Client: The target is secondary thiamine-phosphate synthase enzyme: MFSQLTIKTNKKIDFVDLTAEIKKKISDSKIKSGLIQINIPHTTAAVTINENADPDVKEDIKKEINKLIPFQDDYQHLEGNSAAHIKSSLFGNDQSIIFEDGKLKLGTWQGIYFCEFDGPRKRLVNLKIIKA

The starting minibinder is: SREFRERLRELRRPLREAVRRLINKYQPGFKKVDGAESVYNRIANAIARRRAEGASREEVKRAAREQFEQDYPELAEGLDVDKFVDEVIELAEQ

Modelled complex:
Amino acid sequence: MFSQLTIKTNKKIDFVDLTAEIKKKISDSKIKSGLIQINIPHTTAAVTINENADPDVKEDIKKEINKLIPFQDDYQHLEGNSAAHIKSSLFGNDQSIIFEDGKLKLGTWQGIYFCEFDGPRKRLVNLKIIKA
Amino acid sequence: SREFRERLRELRRPLREAVRRLINKYQPGFKKVDGAESVYNRIANAIARRRAEGASREEVKRAAREQFEQDYPELAEGLDVDKFVDEVIELAEQ
């Protein structure tokens, strides 16, 4: 079962919590057990699973990744957004999450973040629910 | 091609500066948006790529309209995008 989210990111670097939206997609599917595949069809954004309970965690991640991959450097990409492309590759474009009894098998502190690296922008998230 | 890349490199920076200046003129609060520079950059790149390809002025305007609608349609609601493109090109060529 394929579905797609459209989200609007609000900042240049923006981690948007998708957990509630993805839980709703699983609930609406009526499928109780399986995998949900999350795919980011963008070269300047990503998806990651990390703590969403304390917002300081994502702010520390943003701060440290921007130190490692600065916005300005001796990059060759003519469109001027190489840092976003690199961060996209480092975080990755997909996640696969188990669900059972209609519930995502996430740890207590885990949430699902859409990671924007070249925002603000309208973005797509592909979801594939696989009954198993 | 090498010629395309050289033309794109020459066009991109003055177009980005013109985009920034004109958006700040028409939408003075937009420069406070976190990531405003990324928006200016994407609009300018859409214009620059088409101009480097030798596209007609109408094709350049279509690319700009599509970029506004995809990325930040609220910004476009306050301006005439076709006139904006003409102004950006004029300013960038000074």

Consultant: Every structure and outcome here is a computed prediction, and no binding has been measured.

Client: In the first trial, does D to N at position 34 of the binder cost us any binding?

Consultant: Yes, predicted binding drops. D34, in a binder loop, rests against target K11 and shares a backbone hydrogen bond with target K12. With asparagine, the binder has no reliable placement. The two side chains are similar in shape, so the negative charge near those lysines probably matters.

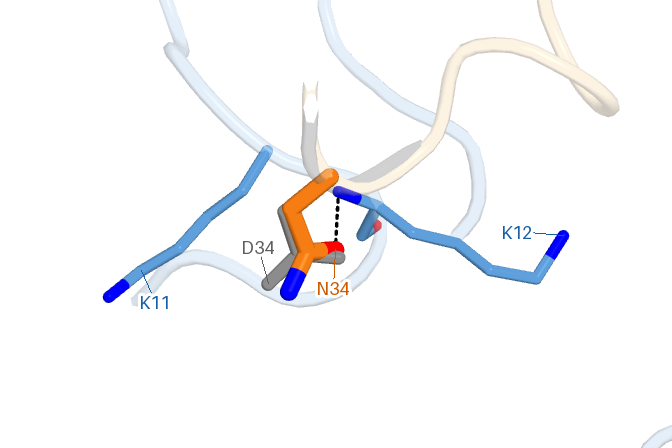
D to N at position 34 beside target K11 and K12, with the old side chain gray, the new one orange and target residues blue. Dashes in these pictures mark polar contacts in a single prediction; only those that persist from model to model count as bonds in the text.

Client: Say whether L to Q at position 8 raises binding.

Consultant: It doesn't; it lowers predicted binding sharply. L8, on the binder's first helix, lies against target L78. Glutamine leaves the docking uncertain, perhaps because it puts a polar amide where that leucine needs nonpolar cover.

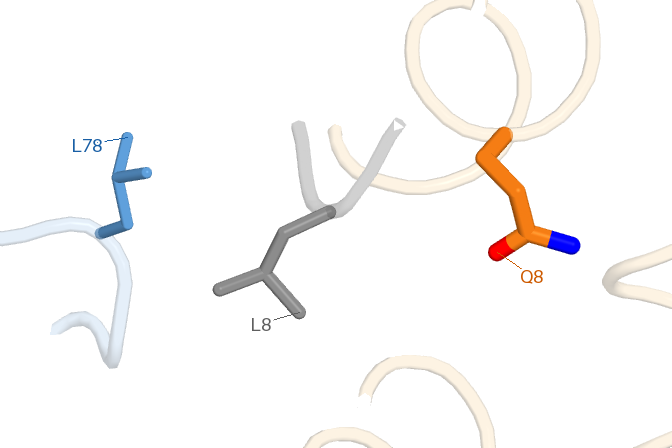
L to Q at position 8, overlaid on the earlier design's pose, with target L78.

Client: Give a verdict on S to A at position 38 with N to E at position 41: tighter, looser, or the same?

Consultant: Looser, as modelled. On the binder's second helix, S38 hydrogen-bonds to target D118, and N41 to the backbone of target E79. The variant finds no convincing fit. Losing the hydroxyl could hurt, as could adding an acid near acidic target residues, but this trial cannot separate the two.

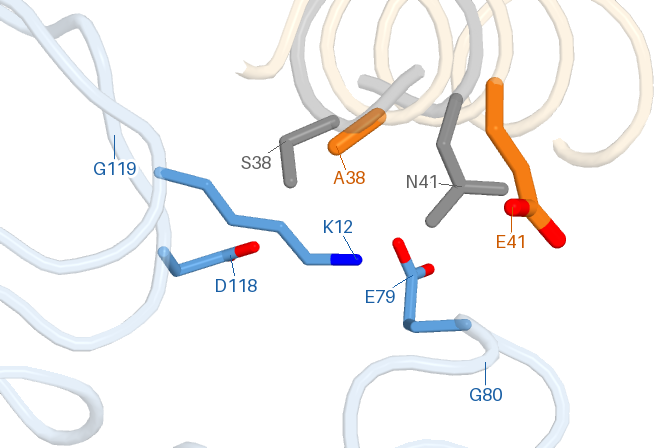
S to A at position 38 and N to E at position 41, with target residues including E79 and D118.

Client: Does D to Y at position 34 cost us anything?

Consultant: Yes, a great deal of predicted binding. A bulky, neutral ring replaces the small acid beside target K11 and K12, and the complex becomes too uncertain to assign new contacts.

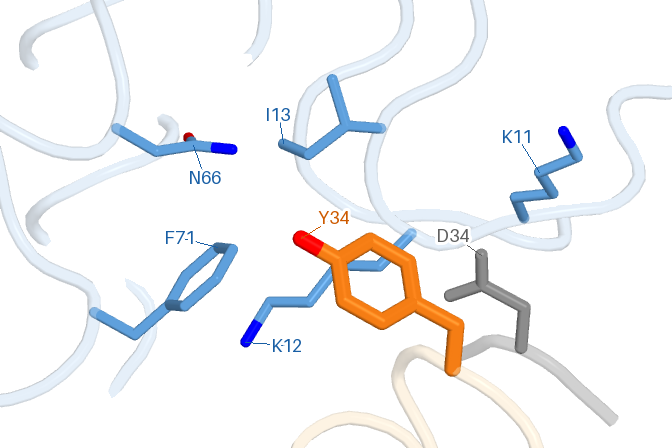
D to Y at position 34, with target K11, K12, I13, N66 and F71.

Client: Say whether D to W at position 34 raises binding.

Consultant: It doesn't; computed binding falls steeply. The binder no longer settles dependably against target K11 and K12. The missing charge may again be responsible, compounded by bulk.

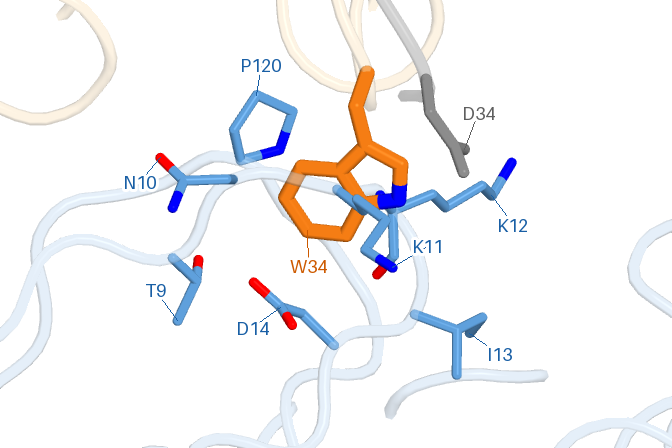
D to W at position 34, overlaid on the earlier design's pose, with target T9 through D14 and P120.

Client: Is N to R at position 45 tighter, looser, or the same?

Consultant: Looser, by prediction. N45, on the binder's second helix, touches target E79 and hydrogen-bonds to its backbone. Arginine trades that bond for a salt bridge. Elsewhere, contacts with target K8 and K122 appear, but binder L8 comes away from target L78, which may outweigh those gains.

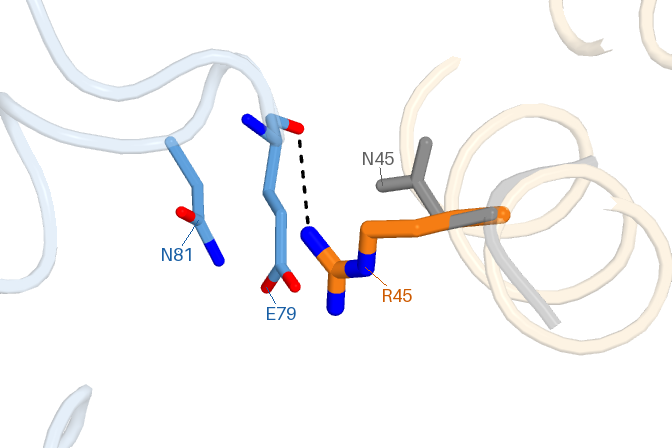
N to R at position 45, with target E79 and N81.

Client: Do we lose any binding with E to V at position 69?

Consultant: No, predicted binding holds. E69, on the binder's third helix, only grazes target K122, and valine makes no lasting contact, though binder P73 now meets K122. This side chain seems to matter little, and the mutation is not kept.

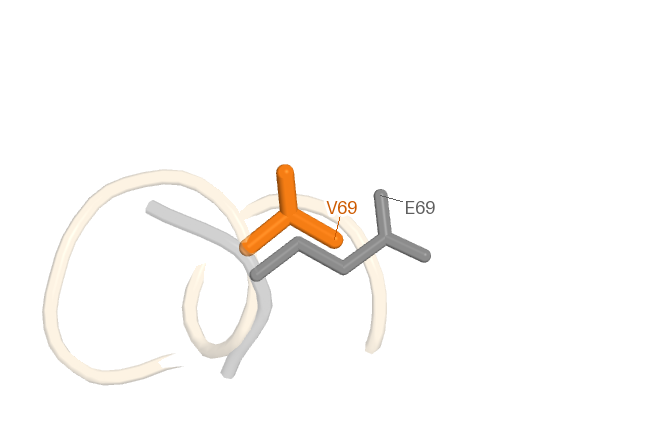
E to V at position 69, with no target residue near enough to draw.

Client: Say whether L to R at position 8 raises binding.

Consultant: It doesn't; modelled binding is about flat. Arginine still lies against target L78, and binder D71 gains a backbone hydrogen bond to target K122. Arginine's hydrocarbon stem, longer than glutamine's, plausibly stands in for leucine. The starting design remains the current lead.

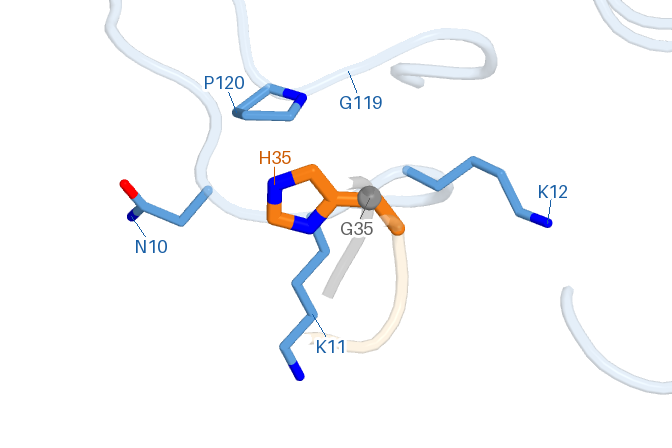
G to H at position 35, with target N10, K11, K12, G119 and P120.

Client: Before weighing that against the rest, what is the verdict on the trial that precedes it, G to H at position 35?

Consultant: Far looser, in the prediction. G35, in the binder's loop, just brushes target K12, G119 and P120, and histidine leaves no trustworthy placement. There may be no room for a side chain, or the loop may need glycine's flexibility. Neither this mutation nor the arginine at position 8 is kept.

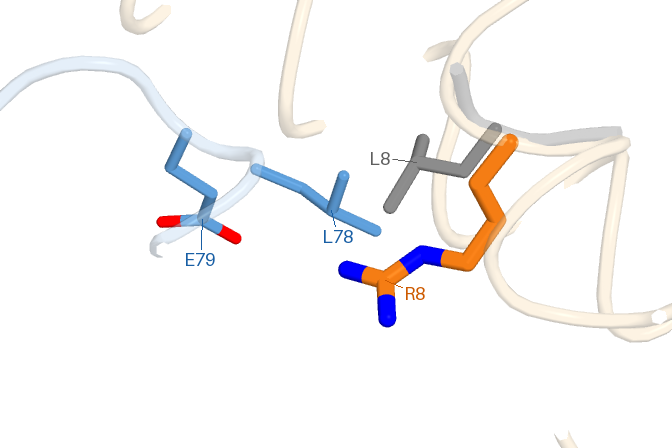
L to R at position 8, with target L78 and E79.

Client: Does N to Y at position 45 cost us anything?

Consultant: No, it gains predicted binding and becomes the current lead. Tyrosine gives up the hydrogen bond to target E79 but lies across both L78 and E79. Binder R9 also reaches L78, and binder E69 and D71 form backbone hydrogen bonds to target K122. Binder N41 loses its bond to E79, and binder R42 its links to target D118. Broader packing appears to repay those losses.

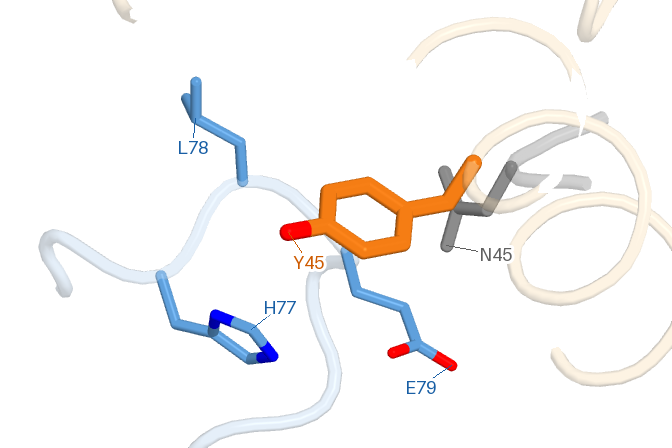
N to Y at position 45, with target H77, L78 and E79.

Client: Say whether E to W at position 74 raises binding.

Consultant: It does, as computed, and it joins the current lead. E74, on the binder's fourth helix, forms a salt bridge with target K8. Tryptophan loses that pairing but spreads over target K8, P120, R121 and K122. Its broad ring likely suits the proline and the long stems of those basic residues.

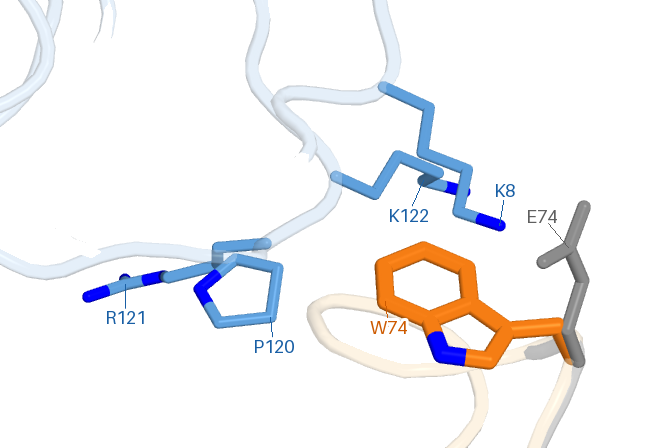
E to W at position 74, with target K8, P120, R121 and K122.

Client: What is the verdict on L to Y at position 8 with Q to E at position 70?

Consultant: Looser than the current lead, by prediction. Tyrosine keeps touching target L78 and hydrogen-bonds to its backbone, while binder R12 loses its own bond there. Position 70, on the binder's third helix, only skims target K122 either way.

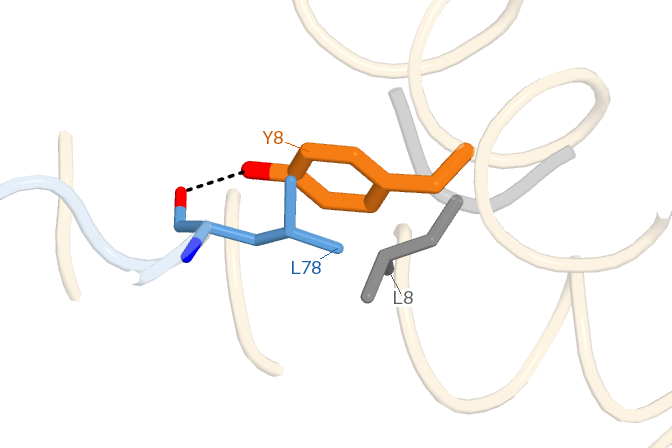
L to Y at position 8, with target L78.

Client: Does L to Y at position 8 cost us anything alone?

Consultant: Yes, predicted binding falls again, so the loss does not require the mutation at position 70. The same exchange occurs at target L78, suggesting that tyrosine displaces binder R12 from a more useful hydrogen bond. Leucine stays.

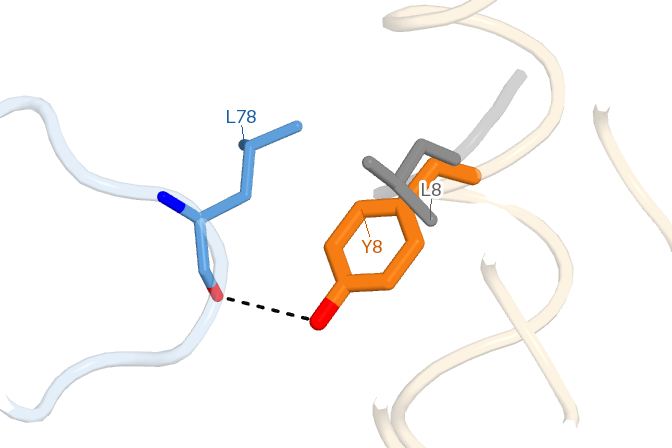
L to Y at position 8 alone, with target L78.

Client: Say whether E to R at position 10 with K to E at position 31 raises binding.

Consultant: It does in the prediction, and both enter the current lead. Neither position 10, on the first helix, nor position 31, in a loop, holds a target contact before or after. Elsewhere, binder R9, S38 and R42 gain packing against target L78, D118 and E79, respectively. The effect looks indirect, and neither mutation can be credited alone.

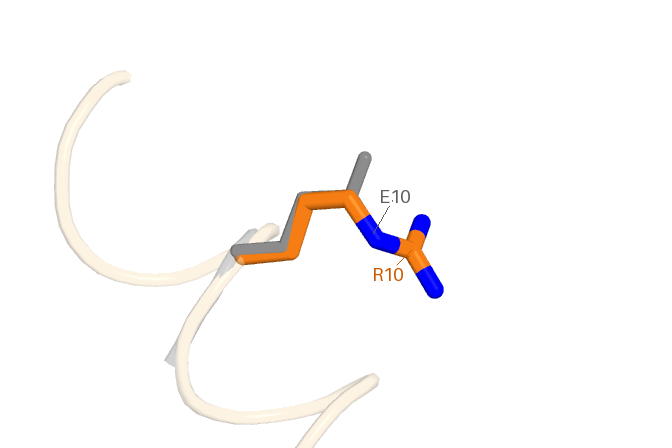
E to R at position 10, with no target residue near enough to draw.

Client: On this current lead, is D to W at position 34 tighter, looser, or the same?

Consultant: Much looser, as modelled. Tryptophan retains the contact with target K11 and the backbone bond to K12, and adds packing on target K12 and I13. Those contacts don't explain the drop, though the lost charge might.

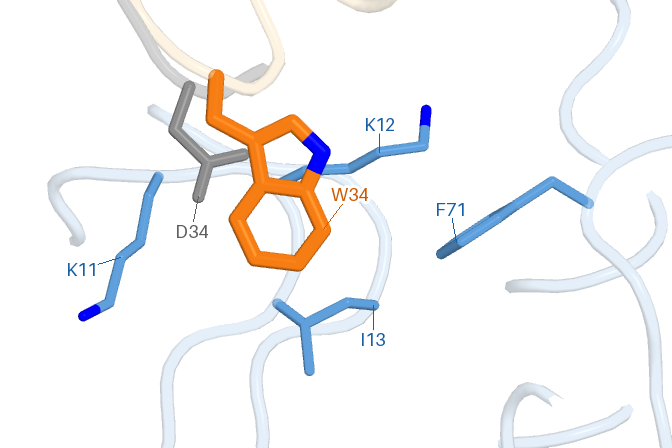
D to W at position 34, with target K11, K12, I13 and F71.

Client: Does D to M at position 34 cost us anything?

Consultant: Yes, the predicted loss is large. Flexible methionine preserves aspartate's contacts with target K11 and K12. Every replacement tried here is neutral, which suggests that this lysine pair favors an acid nearby.

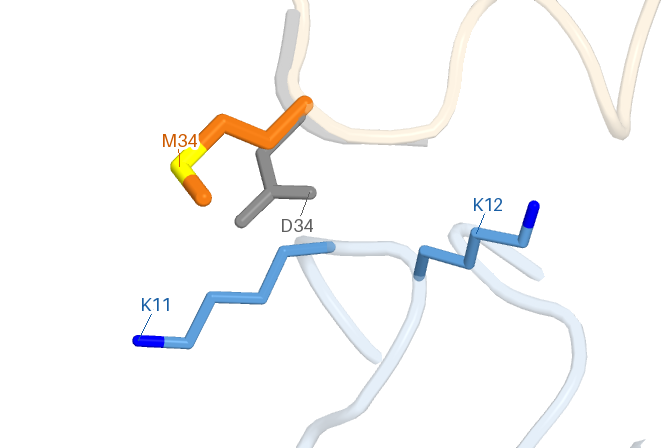
D to M at position 34, with target K11 and K12.

Client: Say whether R to F at position 5 raises binding.

Consultant: It doesn't; it lowers expected binding. R5, on the binder's first helix, hydrogen-bonds to the backbone of target Q76 and leans on target L78. Phenylalanine cannot donate that bond and hardly reaches L78, which probably accounts for the loss.

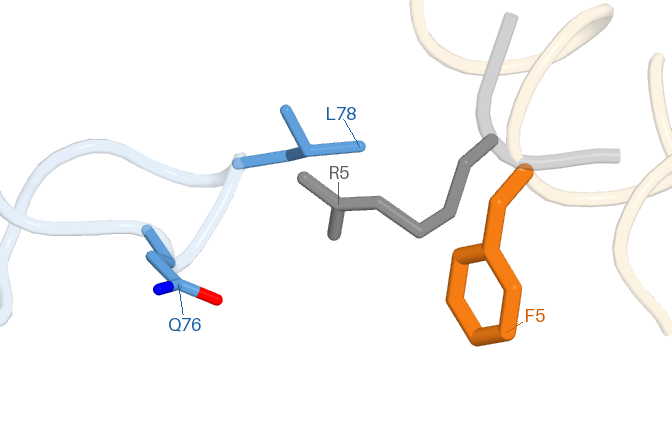
R to F at position 5, with target Q76 and L78.

Client: Which design comes out best overall?

Consultant: The one carrying N to Y at position 45, E to W at position 74, E to R at position 10 and K to E at position 31. It is predicted to bind far better than the start, with a confidently modelled interface: SREFRERLRRLRRPLREAVRRLINKYQPGFEKVDGAESVYNRIAYAIARRRAEGASREEVKRAAREQFEQDYPWLAEGLDVDKFVDEVIELAEQ

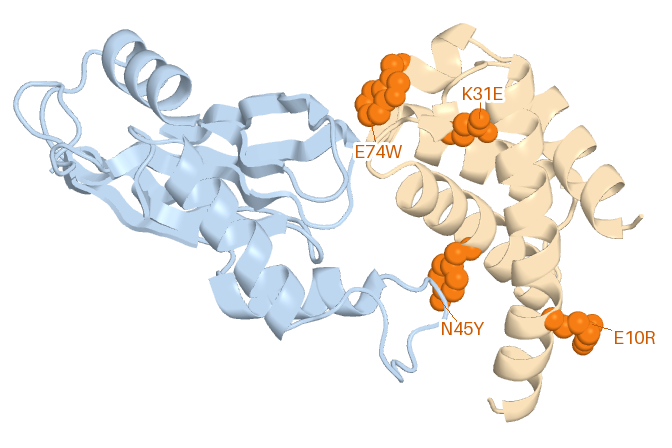
The final complex, with the target pale blue, the binder pale orange and the side chains that differ from the start as orange spheres.

Client: What does this target want from a binder?

Consultant: The predictions favor surrounding target L78 and E79 with tyrosine at binder position 45, leucine or arginine at 8, and arginines at 5 and 12 that hydrogen-bond to the target backbone. They favor tryptophan at 74 across target K8, P120, R121 and K122, with binder D71 pairing with R121. Near target K11 and K12, they prefer aspartate at 34 and glycine at 35, and the best design keeps binder S38 bonded to target D118.

They disfavor neutral replacements at 34, histidine at 35, glutamine or tyrosine at 8, phenylalanine at 5, arginine at 45, and alanine at 38 combined with glutamate at 41. A new salt bridge or hydrogen bond need not improve predicted binding, especially when an existing contact with target L78 is lost.